A shallow surface made of helices poses a chemical problem: a binder must cover its greasy side chains without stranding the charged ones beside them. Here that surface belongs to a four helix bundle protein from Croceivirga radicis, and the binder is a 74-residue minibinder.

Target: MSSQAYSNLPVYQKSLALKDLSAAVAHYFAKDYSNYKLSRTASLRDVIANSLITDTSLIIASIENASNATCSASRARNASQINIIIRNLLSYCNGLEKDGVKEREYLNLLRFELKAFRKSFKVWRKSILK

Starting binder: PTLEEVERAMTELLDNSDDPIERTMLKAVLRAIDNFRNSDDDEDEDLSEEEKEEKLVKKLMPYVRLLAKKQANR

Backbone model:
Amino acid sequence: MSSQAYSNLPVYQKSLALKDLSAAVAHYFAKDYSNYKLSRTASLRDVIANSLITDTSLIIASIENASNATCSASRARNASQINIIIRNLLSYCNGLEKDGVKEREYLNLLRFELKAFRKSFKVWRKSILK
Amino acid sequence: PTLEEVERAMTELLDNSDDPIERTMLKAVLRAIDNFRNSDDDEDEDLSEEEKEEKLVKKLMPYVRLLAKKQANR
């Protein structure tokens, strides 16, 4: 099973890139503020950091599950889950900005990556929900 | 600077980076450049290719400066 049919899909490749970048952002901002005086804001950053990691992992799992699914209802559920997660990822970026992170450039990189993922997701969604 | 010059600078920084977080950020910048070249995005159809490239370079320069500064400090 080393060569999965979905591994060559653009949406899958972009989901891996999105996960990698999301994890880097999560680790950077949680680590960057571990020495910060405002421990309450560090708690929010820890929650968002964990959510970035878990939600992008769930995107990948949802693509895999939809790709292996035999019925359209299962494919639709996985596509709907990905759509919700995309919205959540944007909210996490906004939440970090409201919390006053310094390197906002890294959040804009994540938004760029998410935009690229969303484009490929829309194409892929149409193909699996025919 | 041109988009090609930015791409070369980011590639050099990536080759010299041992920090996994920095490496991931640098790869994301390079992917943004690659996405621009492989996709005629749409929202700026009124602009020439040179104008679109210049706009992208302007958006990328803050990332370039930030990443270069952090690497130089280490």
């Amino acid at each position: 099973m080393s060569s999965q049919a979905y591994s060559n899909l653009p949406v899958y490749q972009k989901s891996l890139a999105l996960k990698d970048l999301s994890a880097a952002v999560a680790h950077y901002f949680a680590k960057d503020y571990s020495n910060y005086k405002l421990s309450r804001t560090a708690s929010l950053r820890d929650v968002i950091a964990n959510s970035l990691i878990t939600d992008t992992s769930l995107i990948i799992a949802s693509i895999e599950n939809a790709s292996n699914a035999t019925c359209s209802a299962s494919r639709a559920r996985n596509a709907s889950q990905i759509n919700i997660i995309i919205r959540n990822l944007l909210s996490y970026c906004n939440g970090l900005e409201k919390d006053g992170v310094k390197e906002r450039e890294y959040l804009n990189l994540l938004r760029f990556e998410l935009k690229a993922f969303r484009k490929s997701f829309k194409v892929w969604r149409k193909s699996i929900l025919k | 600077p041109t988009l090609e010059e930015v791409e070369r600078a980011m590639t050099e920084l990536l080759d010299n980076s041992d920090d996994p977080i920095e490496r991931t950020m640098l790869k994301a910048v390079l992917r943004a450049i690659d996405n621009f070249r492989n996709s005629d995005d749409d929202e700026d159809e009124d602009l020439s290719e040179e104008e679109k490239e210049e706009k992208l370079v302007k958006k990328l320069m803050p990332y370039v400066r930030l990443l270069a500064k952090k690497q130089a400090n280490r």

Every structure and outcome below is computed, and nothing has been measured. Each candidate is compared with the parent sequence, the best design so far, and mutations are always in the binder.

Problem: What follows from mutating Met25 to Tyr and Ala28 to Pro, both in helix 2?

Solution: The pair is predicted to diminish binding greatly, and no reliable complex emerges. Met25 ordinarily nestles among the target's Leu21, Ala24, Val25, Tyr106 and Leu109, while Ala28 touches target Leu21. A rigid ring may not fit, and proline tends to break helices.

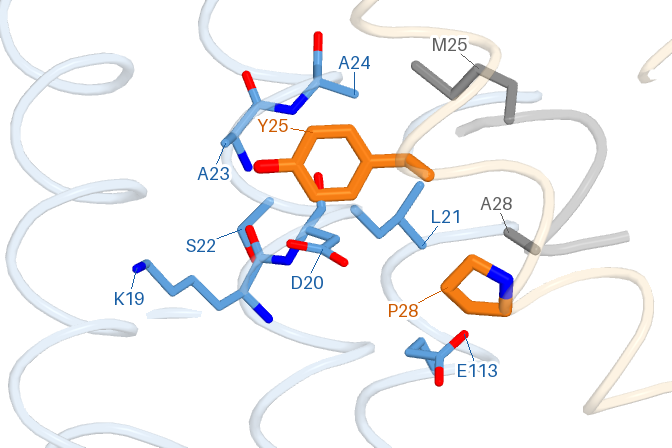
Met25 to Tyr and Ala28 to Pro, laid onto the parent's pose, with old side chains gray, new ones orange and target residues, including Leu21 and Ala24, blue. These views use one predicted model apiece and draw its polar contacts as dashes; some don't hold up in repeat predictions, and the text doesn't count them.

Problem: How does a candidate with Thr24 to Gly, Val29 to Phe, Glu43 to Pro and Leu67 to Arg fare?

Solution: Predicted binding diminishes sharply, leaving the placement uncertain. In the parent, Thr24 meets target Asp20, Leu21 and Ala24, Val29 meets target Leu109, Glu43 pairs with target Lys115, and Leu67 lies against target Tyr106. Glycine's flexibility or arginine's charge could be responsible, but neither is isolated.

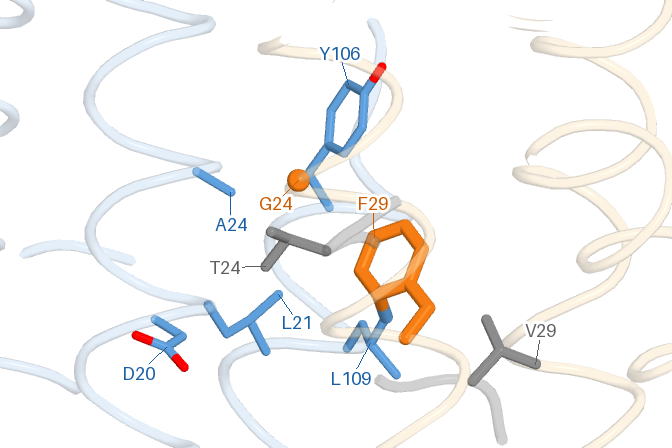
Val29 to Phe and Thr24 to Gly near target Leu21, Ala24 and Leu109.

Problem: What about Asp40 to Glu and Glu43 to Asp, in the loop?

Solution: Predicted binding is essentially unchanged, and the parent stays. Asp43 keeps the salt bridge to target Lys115, and Glu40 adds a backbone hydrogen bond with target Lys119. Both swaps preserve charge, which may explain the tolerance.

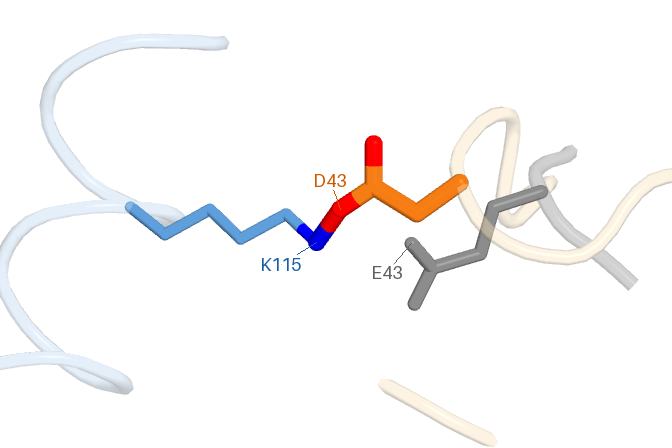
Glu43 to Asp beside target Lys115.

Problem: What happens with Arg31 to Trp and Leu66 to Val?

Solution: A large drop in binding is predicted, with no dependable docking. Arg31, in helix 2, touches target Ala17 and forms a salt bridge with Glu113 that tryptophan cannot make. In helix 3, valine may fall short of target Glu103, Glu105 and Tyr106, which Leu66 reaches.

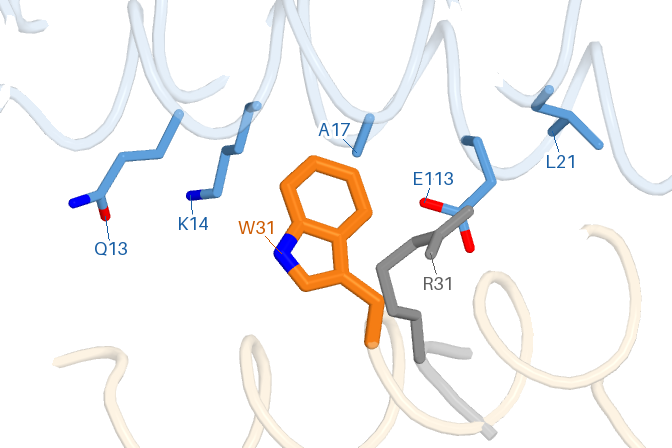
Arg31 to Trp near target Ala17 and Glu113.

Problem: Suppose Ala28 goes to Val and Leu66 to Tyr?

Solution: These too are predicted to diminish binding severely, and the complex is unresolved. Both add bulk where the parent already touches the target, at Leu21 and around Tyr106, so crowding is plausible.

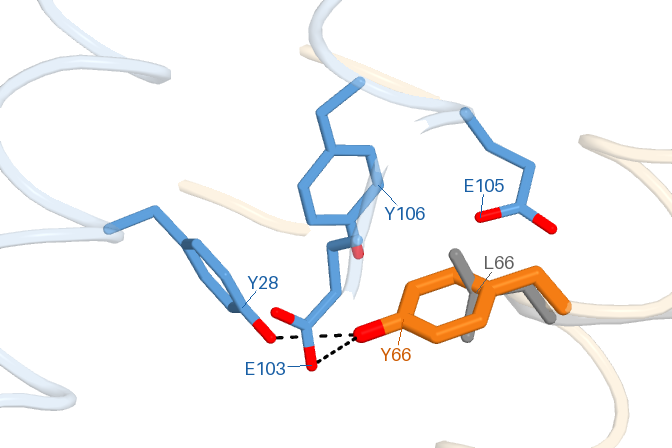
Leu66 to Tyr among target Tyr28, Glu103, Glu105 and Tyr106.

Problem: What comes of Ala32 to Val with Glu43 to Asp?

Solution: This candidate is predicted to boost binding and becomes the parent. Ala32, in helix 2, has no lasting contact, whereas valine reaches target Phe112. Asp43 still pairs with target Lys115 and appeared earlier without benefit, so the added nonpolar contact is the likelier cause.

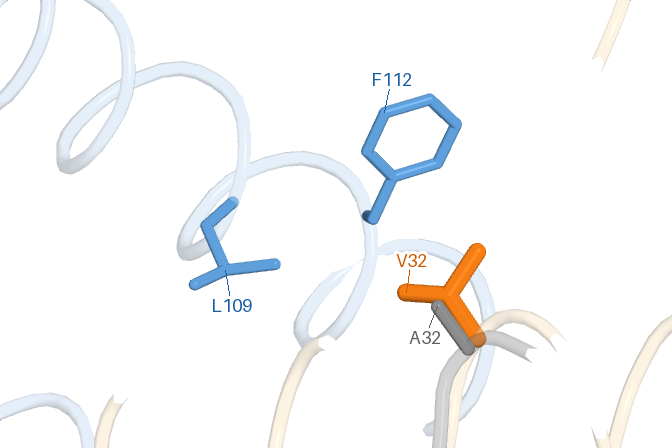
Ala32 to Val beside target Leu109 and Phe112.

Problem: How do Arg31 to Asn, Pro62 to His, Leu66 to Ile and Lys70 to Glu act together?

Solution: Modelled binding is drastically diminished, without a trustworthy arrangement. Pro62 only grazes target Glu105, but Arg31 and Lys70 form salt bridges with target Glu113 and Glu103. Removing one positive charge and reversing the other probably hurts, and isoleucine's branching may also disturb the fit against target Tyr106.

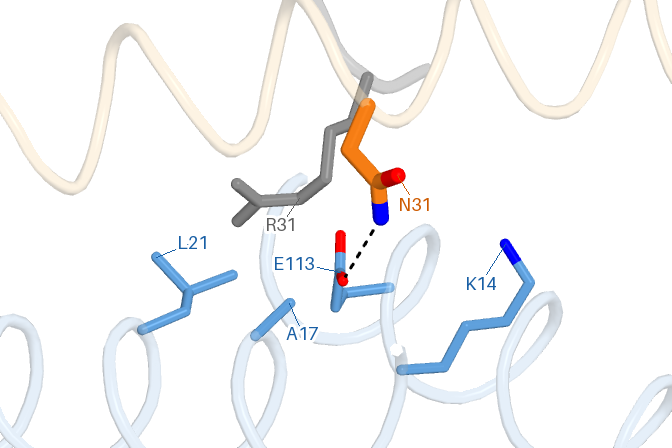
Arg31 to Asn near target Ala17 and Glu113.

Problem: What results from Asn35 to Asp, Val57 to Ala, Lys59 to Gln and Lys70 to Pro?

Solution: The set is predicted to diminish binding. Asp35 turns a hydrogen bond with target Lys14 into a salt bridge, and position 57 stays off the interface. However, Gln59 only brushes target Phe112, and Pro70 gives up lysine's links to target Tyr28 and Glu103. Those losses seem to outweigh the gain.

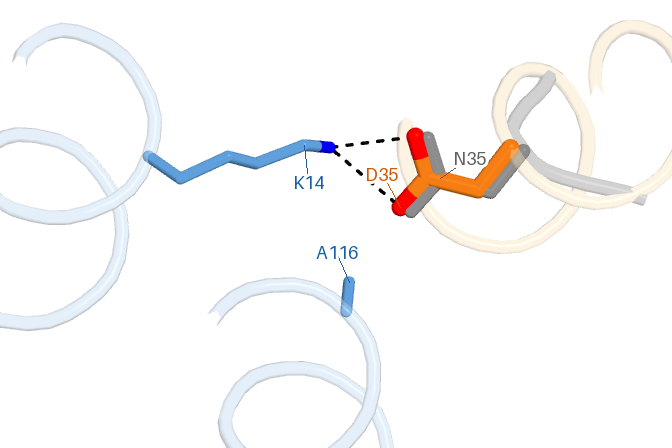
Asn35 to Asp near target Lys14 and Ala116.

Problem: What is the effect of Ile21 to Leu and Val29 to Ile, in helix 2?

Solution: Predicted binding falls steeply. The binder's new Leu21 touches target Ala24 instead of His27 and Tyr28, while Ile29 retains target Leu109. Binder Leu67 and Lys70 also lose contacts with target Tyr106 and Tyr28, suggesting that small changes of shape can unseat the neighboring helix.

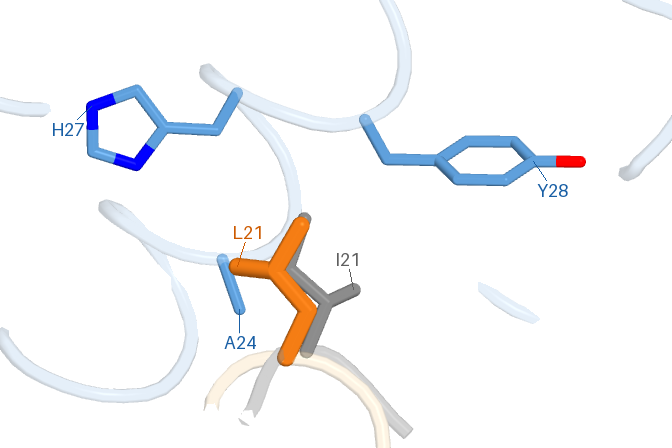
Ile21 to Leu near target Ala24, His27 and Tyr28.

Problem: What do Asp40 to Phe and Leu67 to Phe bring?

Solution: They are predicted to boost binding greatly, and both pass into the parent. Position 40 has no steady partner before or after. Phe67 meets target Tyr106 as leucine did, perhaps with a better ring-to-ring fit, though the contacts do not explain so large a gain.

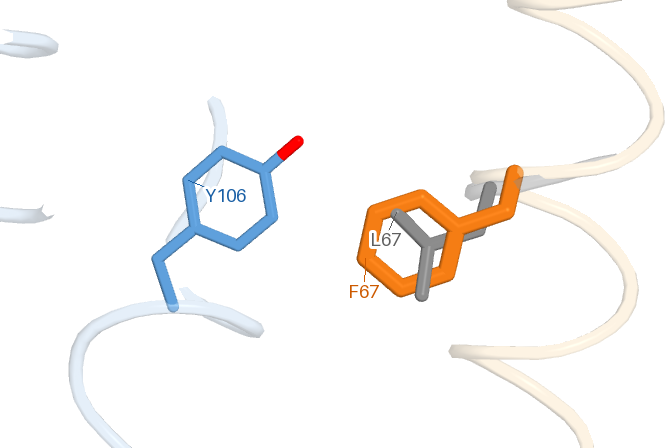
Leu67 to Phe beside target Tyr106.

Problem: And the loop mutations Asp19 to Asn and Phe40 to Glu?

Solution: Computed binding holds about level, so the parent remains. Neither position engages the target, although Lys70 loses its hydrogen bond to target Tyr28. Phe40 appears dispensable, which points toward Phe67 for the preceding gain.

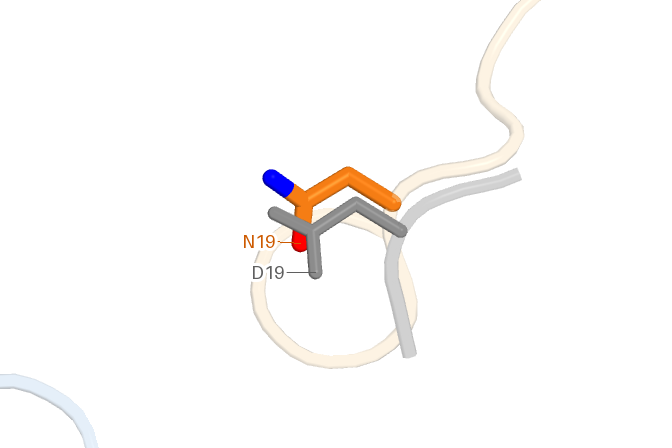
Asp19 to Asn, with no target residue close enough to draw.

Problem: What happens on combining Leu26 to Ile, Phe40 to Glu, Tyr63 to Ser and Phe67 to Leu?

Solution: A boost in binding is predicted, and this becomes the parent. Positions 26 and 40 make no steady contact, and Leu67 still meets target Tyr106. Ser63, in helix 3, keeps tyrosine's hydrogen bond to the backbone of target Glu105 and its contact with Leu109, while Met25 gains contact with target Leu21. The smaller side chain may let the helices settle, but no mutation can be credited alone.

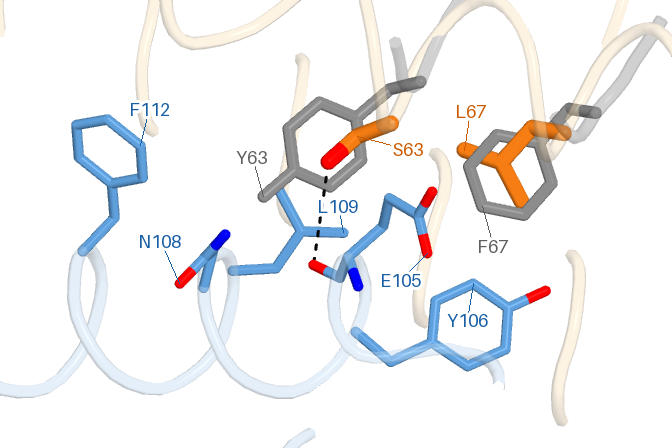
Tyr63 to Ser and Phe67 to Leu near target Glu105, Tyr106 and Leu109.

Problem: How does Val29 to Phe with Leu56 to Val compare?

Solution: Binding is expected to diminish. Val56, in helix 3, loses leucine's contact with target Phe112. Phe29 still touches target Leu109, but binder Met25 and Ala28 no longer do, as though the ring props the surfaces apart.

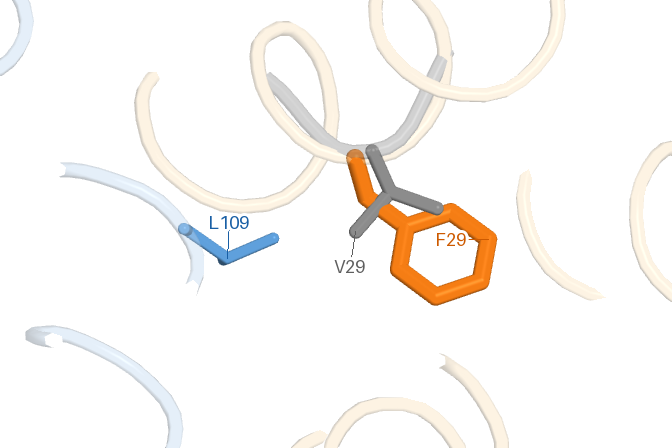
Val29 to Phe against target Leu109.

Problem: What about Val32 to Leu and Ser63 to Thr?

Solution: The prediction barely moves, and the parent is kept. Leu32 still covers target Phe112, and Thr63 retains the hydrogen bond to target Glu105 while losing Leu109. New loop salt bridges to target Lys14 and Lys119 bring no net benefit.

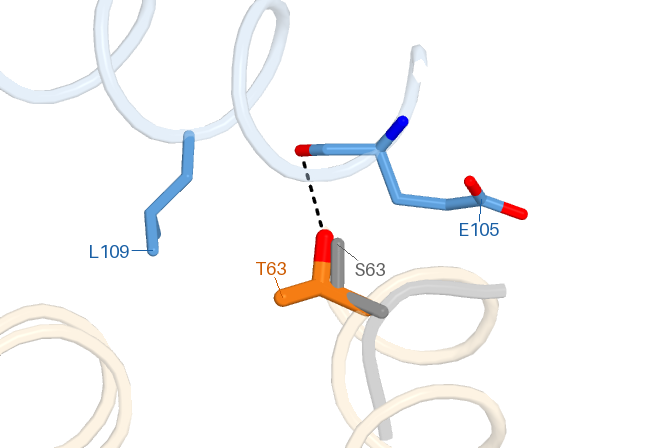
Ser63 to Thr near target Glu105 and Leu109.

Problem: What follows from Ile21 to Met and Asn35 to Trp?

Solution: The candidate is predicted to diminish binding. Met21 keeps target Tyr28 but trades His27 for Ala24 and Tyr106. Trp35 spreads over target Lys14, Ala17, Glu113 and Ala116, giving up asparagine's hydrogen bond to Lys14. Broader contact apparently fails to compensate, perhaps because the ring covers charged groups.

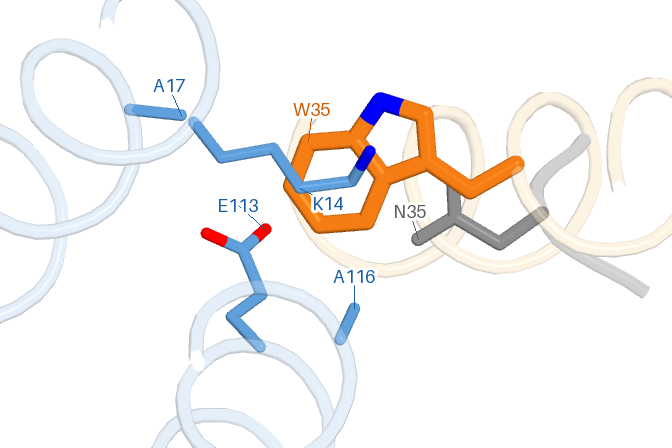
Asn35 to Trp among target Lys14, Ala17, Glu113 and Ala116.

Problem: How do Thr24 to Val, Met25 to Leu, Ser63 to Tyr and Leu66 to Val fare?

Solution: Together they greatly diminish predicted binding. Val24 and Tyr63 touch more of the target, but Leu25 retains only target Tyr106 from methionine's pocket, and Val66 scarcely reaches that ring. Lost reach at these central positions is a likely cause.

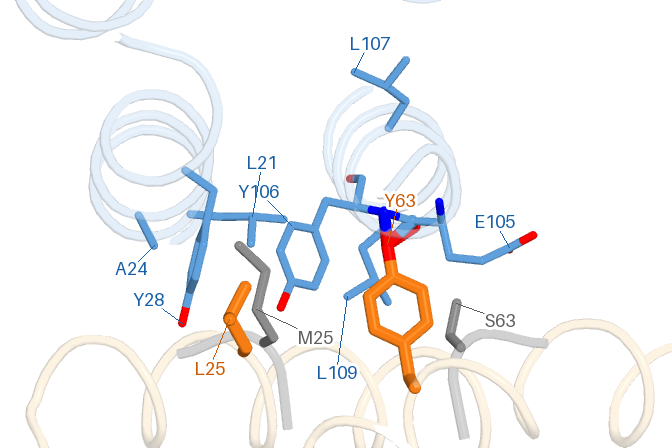
Met25 to Leu and Ser63 to Tyr near target Leu21, Tyr106 and Leu109.

Problem: What is the result of Leu56 to Phe and Leu66 to Glu?

Solution: Predicted binding is much diminished. Phe56 preserves contact with target Phe112. Glu66 still touches target Tyr106 but brings a negative charge beside Glu103 and Glu105, so repulsion is the natural suspect.

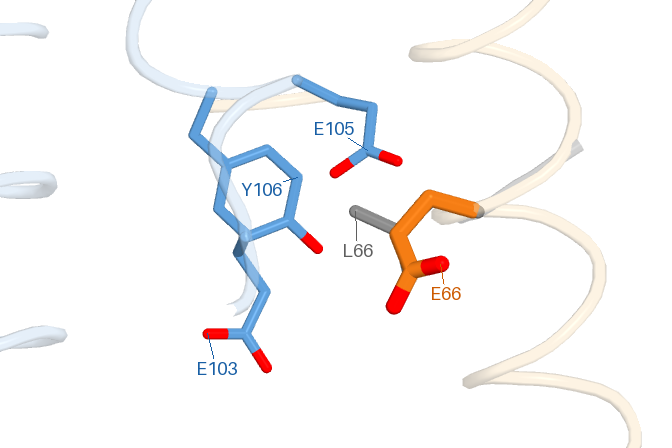
Leu66 to Glu among target Glu103, Glu105 and Tyr106.

The best design overall carries Leu26 to Ile, Ala32 to Val, Asp40 to Glu, Glu43 to Asp and Tyr63 to Ser. It is predicted to bind far better than the start, through a confidently modelled interface.

Final binder: PTLEEVERAMTELLDNSDDPIERTMIKAVLRVIDNFRNSEDDDDEDLSEEEKEEKLVKKLMPSVRLLAKKQANR

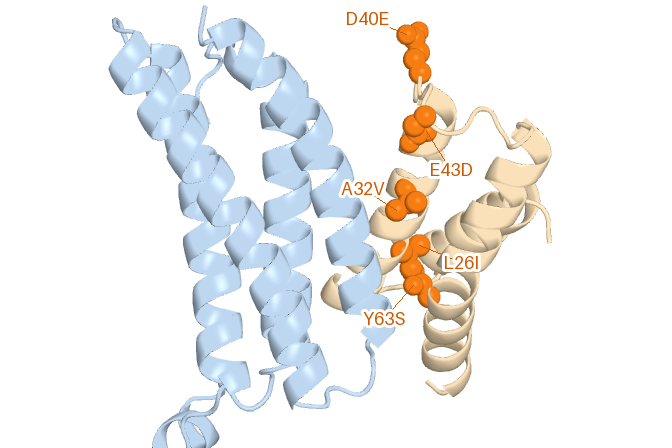
The final complex, with the target pale blue, the binder pale orange and side chains that differ from the start as orange spheres.

The predictions favor a closely fitted nonpolar center. Binder Met25, Ala28 and Val29 cover target Leu21 and Leu109, with Ile21 against target His27 and Tyr28. Target Tyr106 suits leucine at binder position 66 and leucine or phenylalanine at 67. Target Phe112 suits valine or leucine at 32, supported by binder Leu56, Lys59 and Leu60.

At the edges, they favor binder Arg31 and Lys70 opposite target Glu113 and Glu103, Asn35 hydrogen bonding to target Lys14, and a small hydroxyl side chain at 63 for the backbone of target Glu105. Binder loop position 40 is permissive.

Since mutations come in groups, the cautions are inferences: avoid proline or glycine at helical contacts, extra bulk at 28 and 29, shorter side chains at 25, 56 and 66, and negative charge facing the target's glutamates.